Reshaping a minibinder against a DUF768 protein

The target is a DUF768 domain-containing protein from Alphaproteobacteria, or possibly one domain of it: MSQKAQQFVDDWIDTHIHAEGYQPEGDNSEAAMRAEQCRAMAEIQGISHSEIEESVGDLVGYMADAIERANDAEIQRLSAKDD

The starting design is an 88-residue minibinder: SEEEIKELREAAKKLTEEAEKKYEKLKKLLEKNGEENAVEQYKEYLEMVKEFIEPAKTESALKAVIDLIKAIIEAMAEEMEELKKKNN

This is the structural model for those sequences.
């Protein structure tokens, strides 16, 4: 059930991936760490690494995209000026 | 097997203890450098790991938890090295 793995990863991201303020571009260490965390929790719930890769592809890259989206949204929010 | 699971759980517990000791050293360096966000981030990582060990009931789950603990230890070691370079 590839949709089960997709839903798990997306829910995990919604729960754990938030903007931590501005972070330098190109720093993948957080993405790699979050991928390891997500993979460990997935294994606890019986979702294999293979199921995750079939659903979202490279998990590190998927996390990097999620972190970038969260950071971009926060940057856009902070860039809004008080009137 | 159940014996392999028991060995993996003991390894995970020992690695967690090692990670906690390294975190206490890293925390002091981070605080001296004003890196409070990093202090909280590594604390969160360790708390997550400790919450993962009990529900990890299979060899594959325990191996994944062990991999995570090792990654956290290595990340902390790299952070400590970077802080030492920054202060020299």
């Amino acid at each position: 059930m590839s949709q089960k793995a997709q839903q798990f990863v997306d829910d995990w991201i919604d729960t754990h991936i938030h903007a931590e303020g501005y972070q330098p571009e190109g720093d993948n260490s957080e993405a790699a760490m979050r991928a390891e965390q997500c993979r460990a929790m997935a294994e606890i719930q019986g979702i294999s690494h293979s199921e995750i890769e079939e659903s979202v592809g490279d998990l590190v890259g998927y996390m990097a995209d999620a972190i970038e989206r969260a950071n971009d949204a926060e940057i856009q929010r902070l860039s809004a000026k008080d009137d | 097997s159940e014996e392999e699971i028991k060995e993996l759980r003991e390894a995970a517990k020992k690695l967690t203890e090692e990670a906690e000791k390294k975190y206490e050293k890293l925390k002091k360096l981070l605080e001296k450098n004003g890196e409070e966000n990093a202090v909280e981030q590594y604390k969160e990582y360790l708390e997550m790991v400790k919450e993962f060990i009990e529900p990890a009931k299979t060899e594959s789950a325990l191996k994944a938890v062990i991999d995570l603990i090792k990654a956290i230890i290595e990340a902390m070691a790299e952070e400590m090295e970077e802080l030492k370079k920054k202060n020299n």

The site centers on a target helix. Met33, Ala40, Met41 and Ile44 form a nonpolar strip with Gln37 in its middle, bordered by the charged Arg34, Glu36, Arg39 and Glu43. The binder lays its second and third helices along this strip, with salt bridges from its Glu44 to target Arg34 and from its Asp67 to target Arg39.

All the complexes here are modeled, so both contacts and binding outcomes are predictions, not measurements. Each variant is built on the best design so far, called the reference, and compared with it. The starting design is the first reference.

Is Y45F+L68F+A75Y worth making? Binder Tyr45 rests on target Met33 and Gln37, Leu68 lies against target Glu36 and Gln37, and Ala75 grazes Met33. Probably not: binding is predicted to fall sharply, and the binder has no reliable placement. Larger rings on the third helix may crowd the interface, but there are no contacts to confirm this.

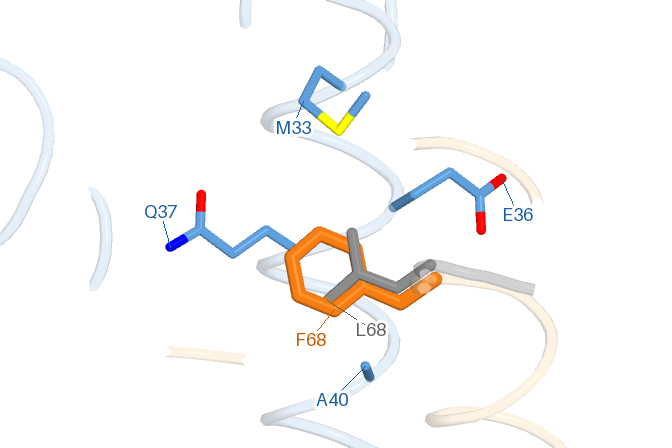
L68F is shown with the old side chain in gray, the new one in orange, and target Met33, Glu36, Gln37 and Ala40 in blue. Only one of the repeated predictions is pictured each time, with dashes for its possible hydrogen bonds; some don't hold up in repeat predictions, and the text doesn't count them.

Does Y45S+A64E+V65Y give better affinity than the reference? Besides Tyr45, it replaces binder Ala64, which sits against target Ala40 and Glu43, and Val65, which brushes target Ala40 and Ile44. No, predicted affinity is far poorer, with no convincing complex. One plausible cause is repulsion between the new glutamate and target Glu43.

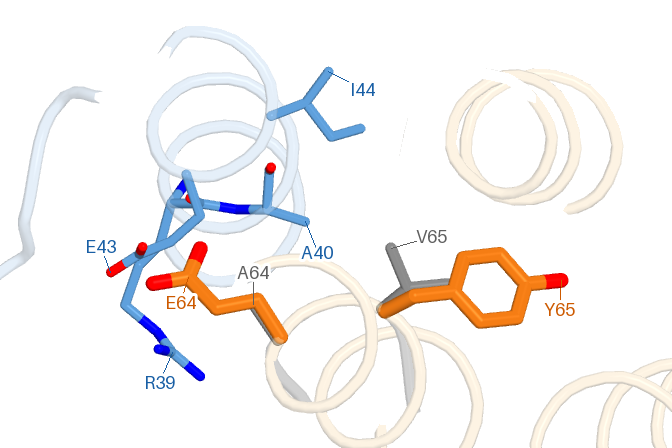
An overlay shows A64E+V65Y beside target Arg39, Ala40, Glu43 and Ile44.

If A61Y+A64I+A71F were the only difference, would binding stay the same? Binder Ala61 meets target Glu43 and Ile44, one turn from Ala64, while Ala71 just reaches target Met33. No, it is expected to drop steeply, and the binder's position becomes uncertain. Alanines let helices approach closely, so three bulky replacements may hold them apart.

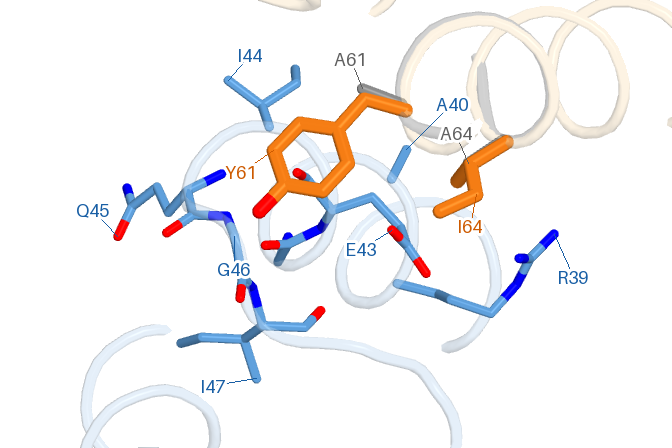
An overlay shows A61Y+A64I along the target stretch from Arg39 to Ile47.

Is A56L+S60F+I72M tolerated without loss of affinity? In the binder, loop residue Ala56 skims target Ile44, Ser60 hydrogen-bonds to target Glu43, and Ile72 leans on target Met33. No, much of the predicted affinity goes, and no dependable arrangement emerges. Phenylalanine cannot supply the serine's hydrogen bond, which could be part of the cost.

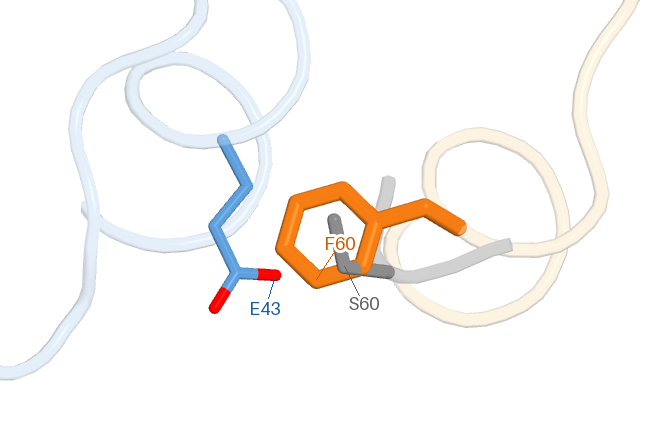
S60F appears next to target Glu43.

Suppose F52L+L68F+A71P were introduced: what would happen? Binder Phe52 covers target Ala40, Met41 and Ile44, while Leu68 and Ala71 lie toward the strip's Met33 end. Binding would probably weaken greatly, as the model finds no clear fit. Proline lacks the backbone hydrogen that a helix relies on, making it a suspect, though it is not tested alone.

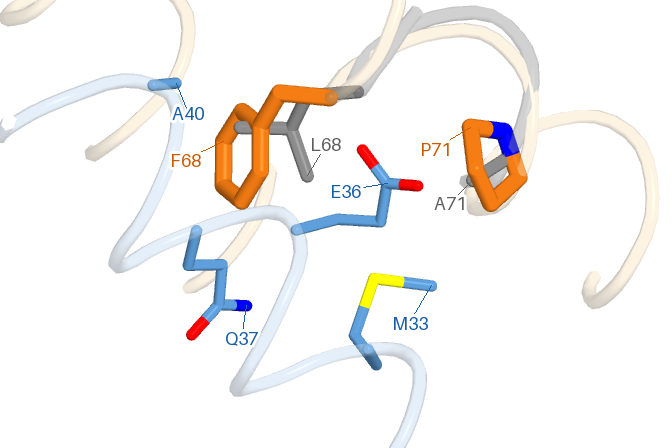
An overlay shows L68F+A71P with target Met33, Glu36, Gln37 and Ala40.

Is M48I+F52Y+A75L worth a try? Binder Met48 contacts target Gln37, Phe52 covers the nonpolar strip, and Ala75 hardly reaches target Met33. Probably, yes: a gain in binding is predicted, and this variant becomes the reference.

Binder Tyr52 keeps the old ring's contacts, adds packing against target Gln37, and hydrogen-bonds to target Trp12 and the Gln37 backbone. Binder Ile48 touches target His16 as well as Gln37, and Leu75 now rests on Met33. The likely benefit is fuller packing plus polar partners for the new hydroxyl, though no single replacement can take the credit.

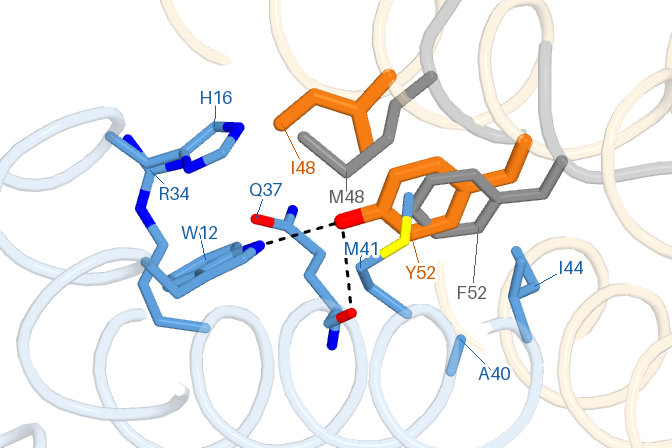
F52Y+M48I appears among target Trp12, His16, Gln37, Ala40, Met41 and Ile44.

Does I48Y+S60N+V65L improve on this reference? Binder Ile48 lies on target His16 and Gln37, Ser60 bonds to target Glu43, and Val65 lightly touches target Ala40 and Ile44. No, computed affinity is poorer. Binder Tyr48 takes over the hydrogen bonds to Trp12 and the Gln37 backbone, and Tyr52 loses both. Binder Asn60 only grazes Glu43 and Leu65 only grazes Ala40, although Asp67 regains its bridge to target Arg39. The two tyrosines seem to compete for the same partners.

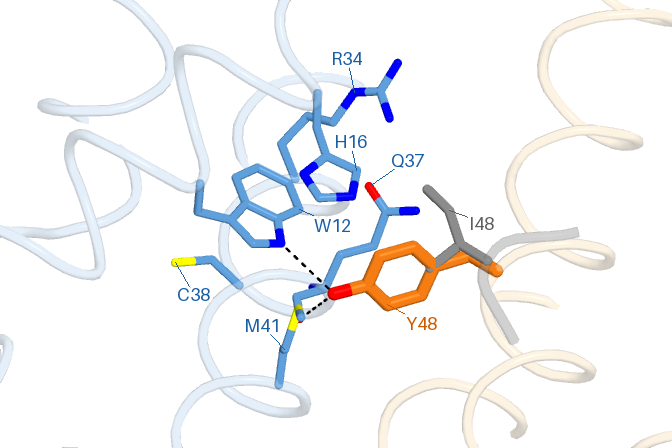
I48Y is drawn with target Trp12, His16, Gln37 and Met41.

Would binding be unchanged with I48L+S60T+L68M? These binder positions currently engage target His16 and Gln37, Glu43, and Glu36 and Gln37, respectively. No, a large decrease is predicted, without a trustworthy complex to explain it. All three replacements are chemically mild, which suggests that side-chain shape matters somewhere among them.

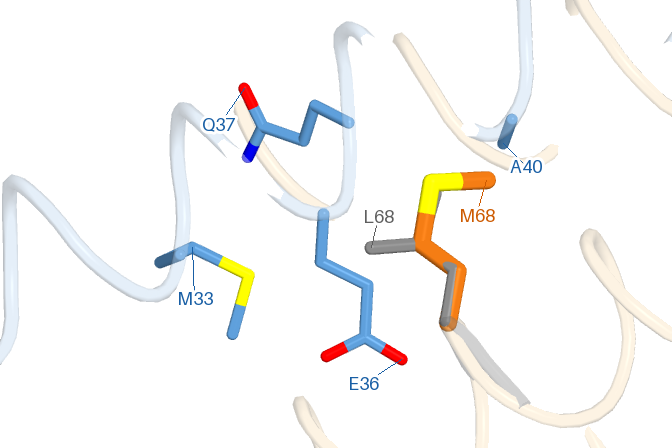
An overlay shows L68M near target Met33, Glu36, Gln37 and Ala40.

Can the binder take Q41R+E44I+Y45M and keep its affinity? Its Gln41 brushes target Glu20 and Glu30, its Glu44 pairs with target Arg34 while close to the like-charged Glu20, and its Tyr45 covers target Met33 and Gln37. No, a heavy loss is predicted, and the binder sits differently. Its residues 41 and 44 make no steady contact, and its Met45 merely skims target Ile44. Losing the salt bridge and the ring together may unmoor the second helix.

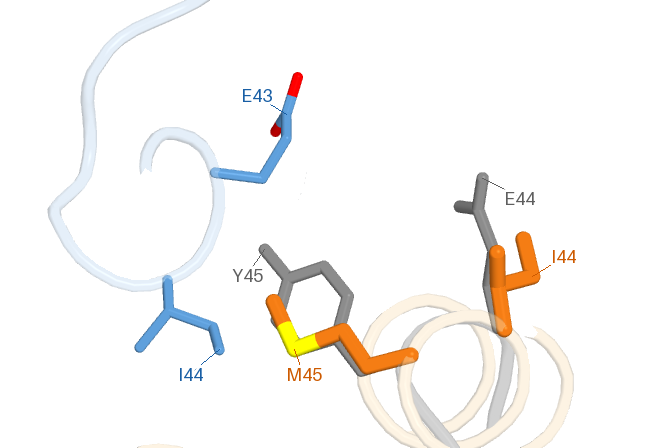
An overlay shows Y45M+E44I with target Glu43 and Ile44.

What would L68R+A71L+I72L do? Binder Leu68 sits on target Glu36 and Gln37, Ala71 grazes target Met33 and Glu36, and Ile72 presses on Met33. Binding is expected to weaken severely, with no settled placement. Arginine could in principle pair with Glu36, but burying its charge mid-interface may cost more than that returns.

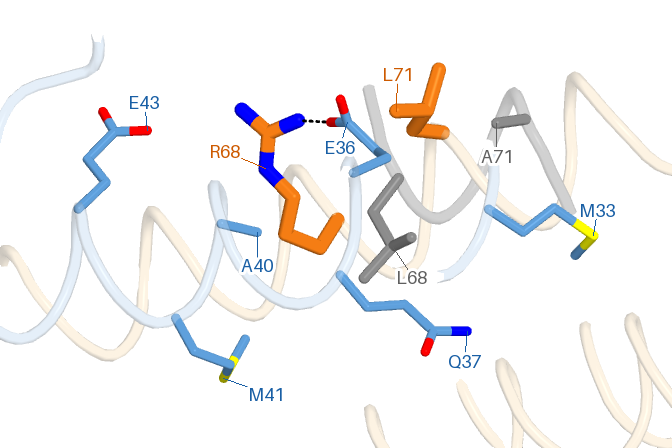
L68R+A71L is shown near target Met33, Glu36, Gln37 and Ala40.

Is there anything to gain from A61L+A64K+L68I? The two binder alanines lie against target Ala40, Glu43 and Ile44, with Leu68 farther along at target Glu36 and Gln37. Probably not: predicted binding falls a long way, and no reliable complex forms. Again, long side chains may not fit where the alanines sit.

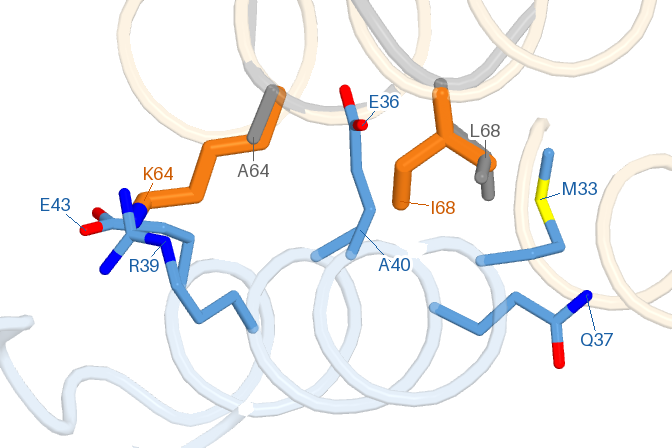
An overlay shows L68I+A64K beside target Glu36, Gln37, Ala40 and Glu43.

Does V65A+L68F+A71E raise affinity? Binder Leu68 contacts target Glu36 and Gln37, flanked by Val65 and Ala71, which touch the strip only lightly. No, modeled affinity is much poorer, and the binder shifts. Its Ala65 now meets target Met33, its Phe68 spans target Met33, Glu36, Gln37 and Ala40, and its Glu71 hydrogen-bonds to Gln37 while touching target Met41. These new contacts apparently fail to make up for the original arrangement.

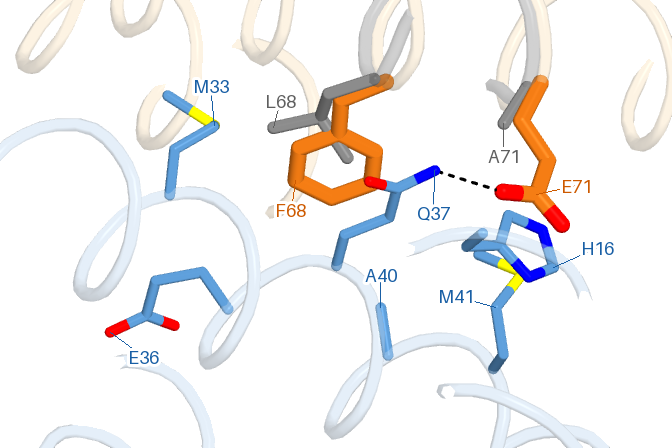
An overlay shows L68F+A71E with target Met33, Glu36, Gln37, Ala40 and Met41.

If E3K+P55L+I72L were the only change, would binding hold level? Binder Glu3, on the first helix, has no lasting target contact, Pro55 rests on target Ile44, and Ile72 rests on target Met33. No, it is predicted to increase, and this variant becomes the reference.

Binder Leu55 and Leu72 keep the same partners, while Tyr52 loses its bond to the target Gln37 backbone and Ala61 no longer packs against target Glu43. The contacts therefore do not explain the gain. Replacing proline may steady the end of the second helix, or the leucines may fit better. I72L also appeared in a variant that fared badly, a reminder that a group's result need not apply to each member.

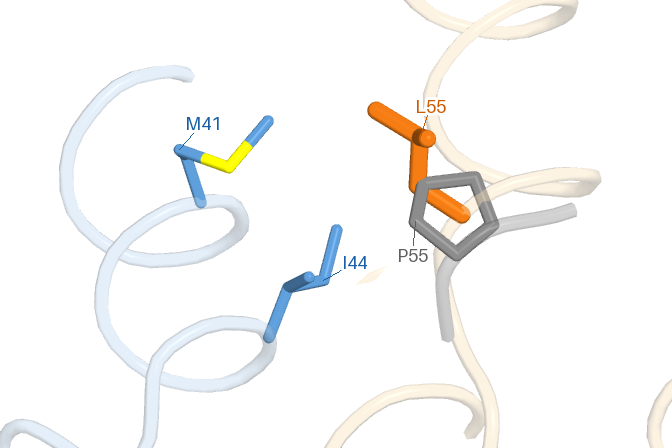
P55L appears beside target Met41 and Ile44.

Is S60R+V65I+A71L tolerated? All three binder residues make only glancing contact: Ser60 with target Glu43, Val65 with target Ile44, and Ala71 with target Met33 and Glu36. No, predicted affinity drops sharply, and the binder docks differently. Its Arg60 hydrogen-bonds to target Gln23 and forms a salt bridge with target Glu30, while its Ile65 and Leu71 meet target Met33 and Met41, respectively. Light contact, it seems, need not mean spare room.

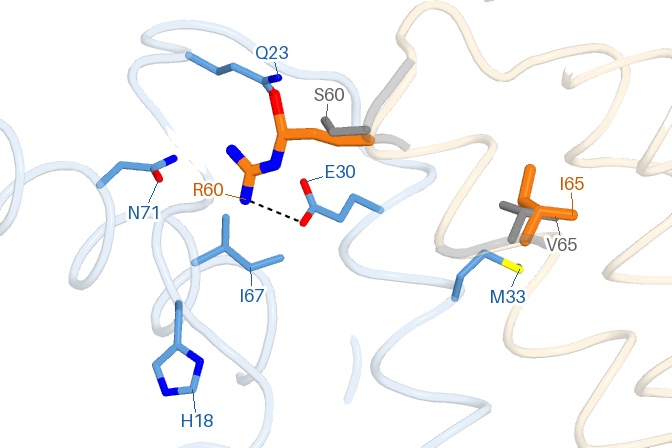
An overlay shows S60R+V65I near target Gln23, Glu30 and Met33.

Suppose the binder carried E35D+A38G+V65A: how would it fare? Its loop residue Glu35 brushes target Tyr22, its Ala38 lies against that ring, and its Val65 skims target Ile44. Binding is predicted to be far weaker, with no well-defined complex. Glycine may loosen the second helix while also removing a small contact.

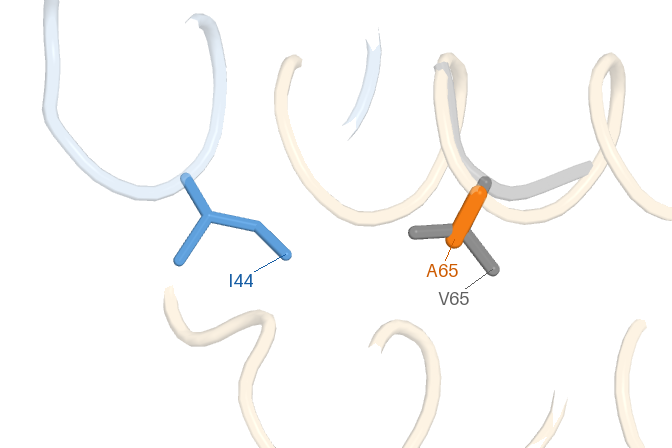
An overlay shows V65A with target Ile44.

Would L68T+L75A+E79A be worthwhile? Binder Leu68 covers target Glu36, Gln37 and Ala40, Leu75 contacts target Met33, and Glu79 hydrogen-bonds to target Tyr22. Probably not: a large fall in binding is predicted. Binder Thr68 bonds to the Glu36 backbone but loses Ala40, Ala75 only grazes target Ser29 and Met33, and Ala79 has no steady partner. Binder Gln41 gains a bond to the Tyr22 backbone and Tyr45 gains contact with target Arg34, apparently too little to offset the thinner packing along the third helix.

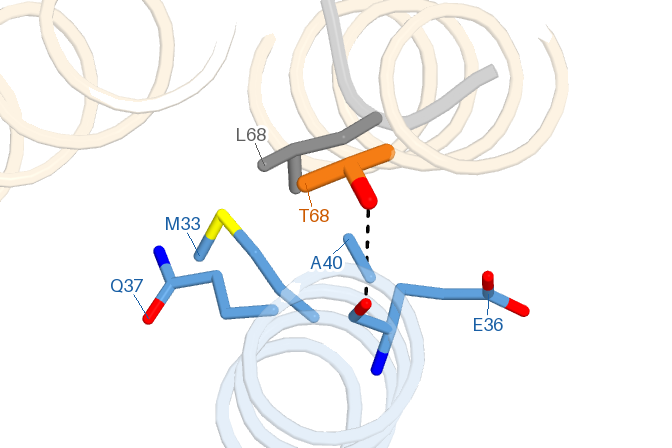
L68T is drawn against target Met33, Glu36, Gln37 and Ala40.

Does N37H+Y45I+A56F bind more tightly than the reference? Binder Asn37 just reaches target Gly21 and Tyr22, Tyr45 leans on target Met33, and Ala56 sits against target Ile44. No, expected affinity is far lower, and the placement is uncertain. Losing the tyrosine or crowding the loop could each contribute.

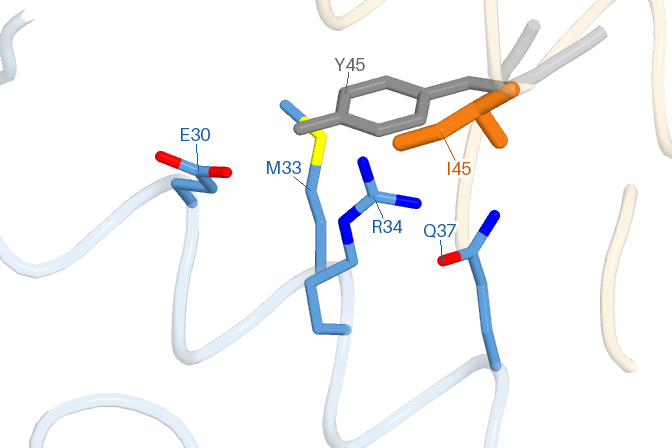
Y45I appears among target Glu30, Met33, Arg34 and Gln37.

Would E44V+S60Y+A64V leave binding as it is? Binder Glu44 bridges to target Arg34 near target Glu20, Ser60 grazes target Glu43, and Ala64 fits against target Ala40 and Glu43. No, a steep decrease is predicted, with no credible fit. Valine removes any repulsion from Glu20 but also the salt bridge, and the other replacements may add too much bulk.

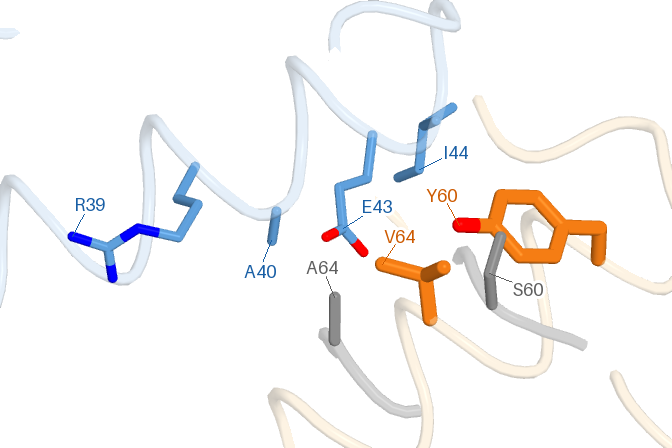
A64V+S60Y is shown beside target Arg39, Ala40, Glu43 and Ile44.

The best design overall carries M48I+F52Y+A75L and E3K+P55L+I72L. It is predicted to bind better than the start, and its interface is modeled with confidence.

Its sequence is: SEKEIKELREAAKKLTEEAEKKYEKLKKLLEKNGEENAVEQYKEYLEIVKEYIELAKTESALKAVIDLIKALIELMAEEMEELKKKNN

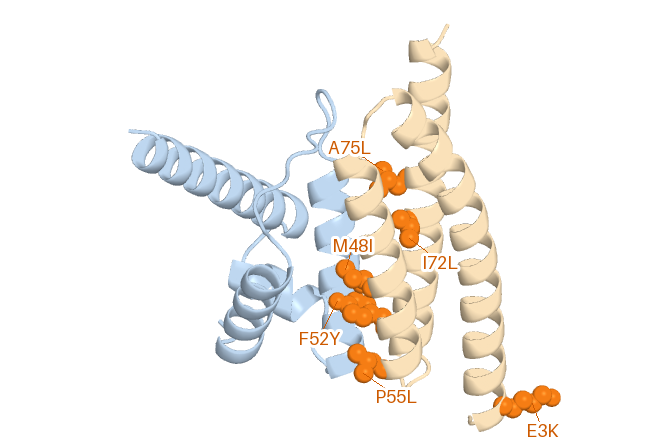
The whole final complex shows the target in pale blue and the binder in pale orange, with side chains that differ from the start as orange spheres.

The predictions favor a binder that covers the target's nonpolar strip with mostly medium-sized hydrophobic side chains. Binder Tyr45, Leu72 and Leu75 gather around target Met33, Ile48 and Leu68 flank target Gln37, and Leu55, Ala56 and Ala61 surround target Ile44. At binder position 52, tyrosine offers both a ring for the strip and a hydroxyl for target Trp12. Around the edge, the favored design keeps polar partners: binder Glu44 and Asp67 for target Arg34 and Arg39, and binder Gln41 and Glu79 for target Glu30 and Tyr22.

They disfavor enlarging binder Ala61 or Ala64, replacing Tyr45 or Leu68, removing the charge at Glu44, and adding a competing tyrosine at position 48. Every variant that alters the lightly engaged Ser60, Val65 or Ala71 also fares worse. Since replacements always come in threes, these are patterns and not verdicts on single residues. Together they favor keeping small residues where the helices meet closely and extending existing contacts by modest steps.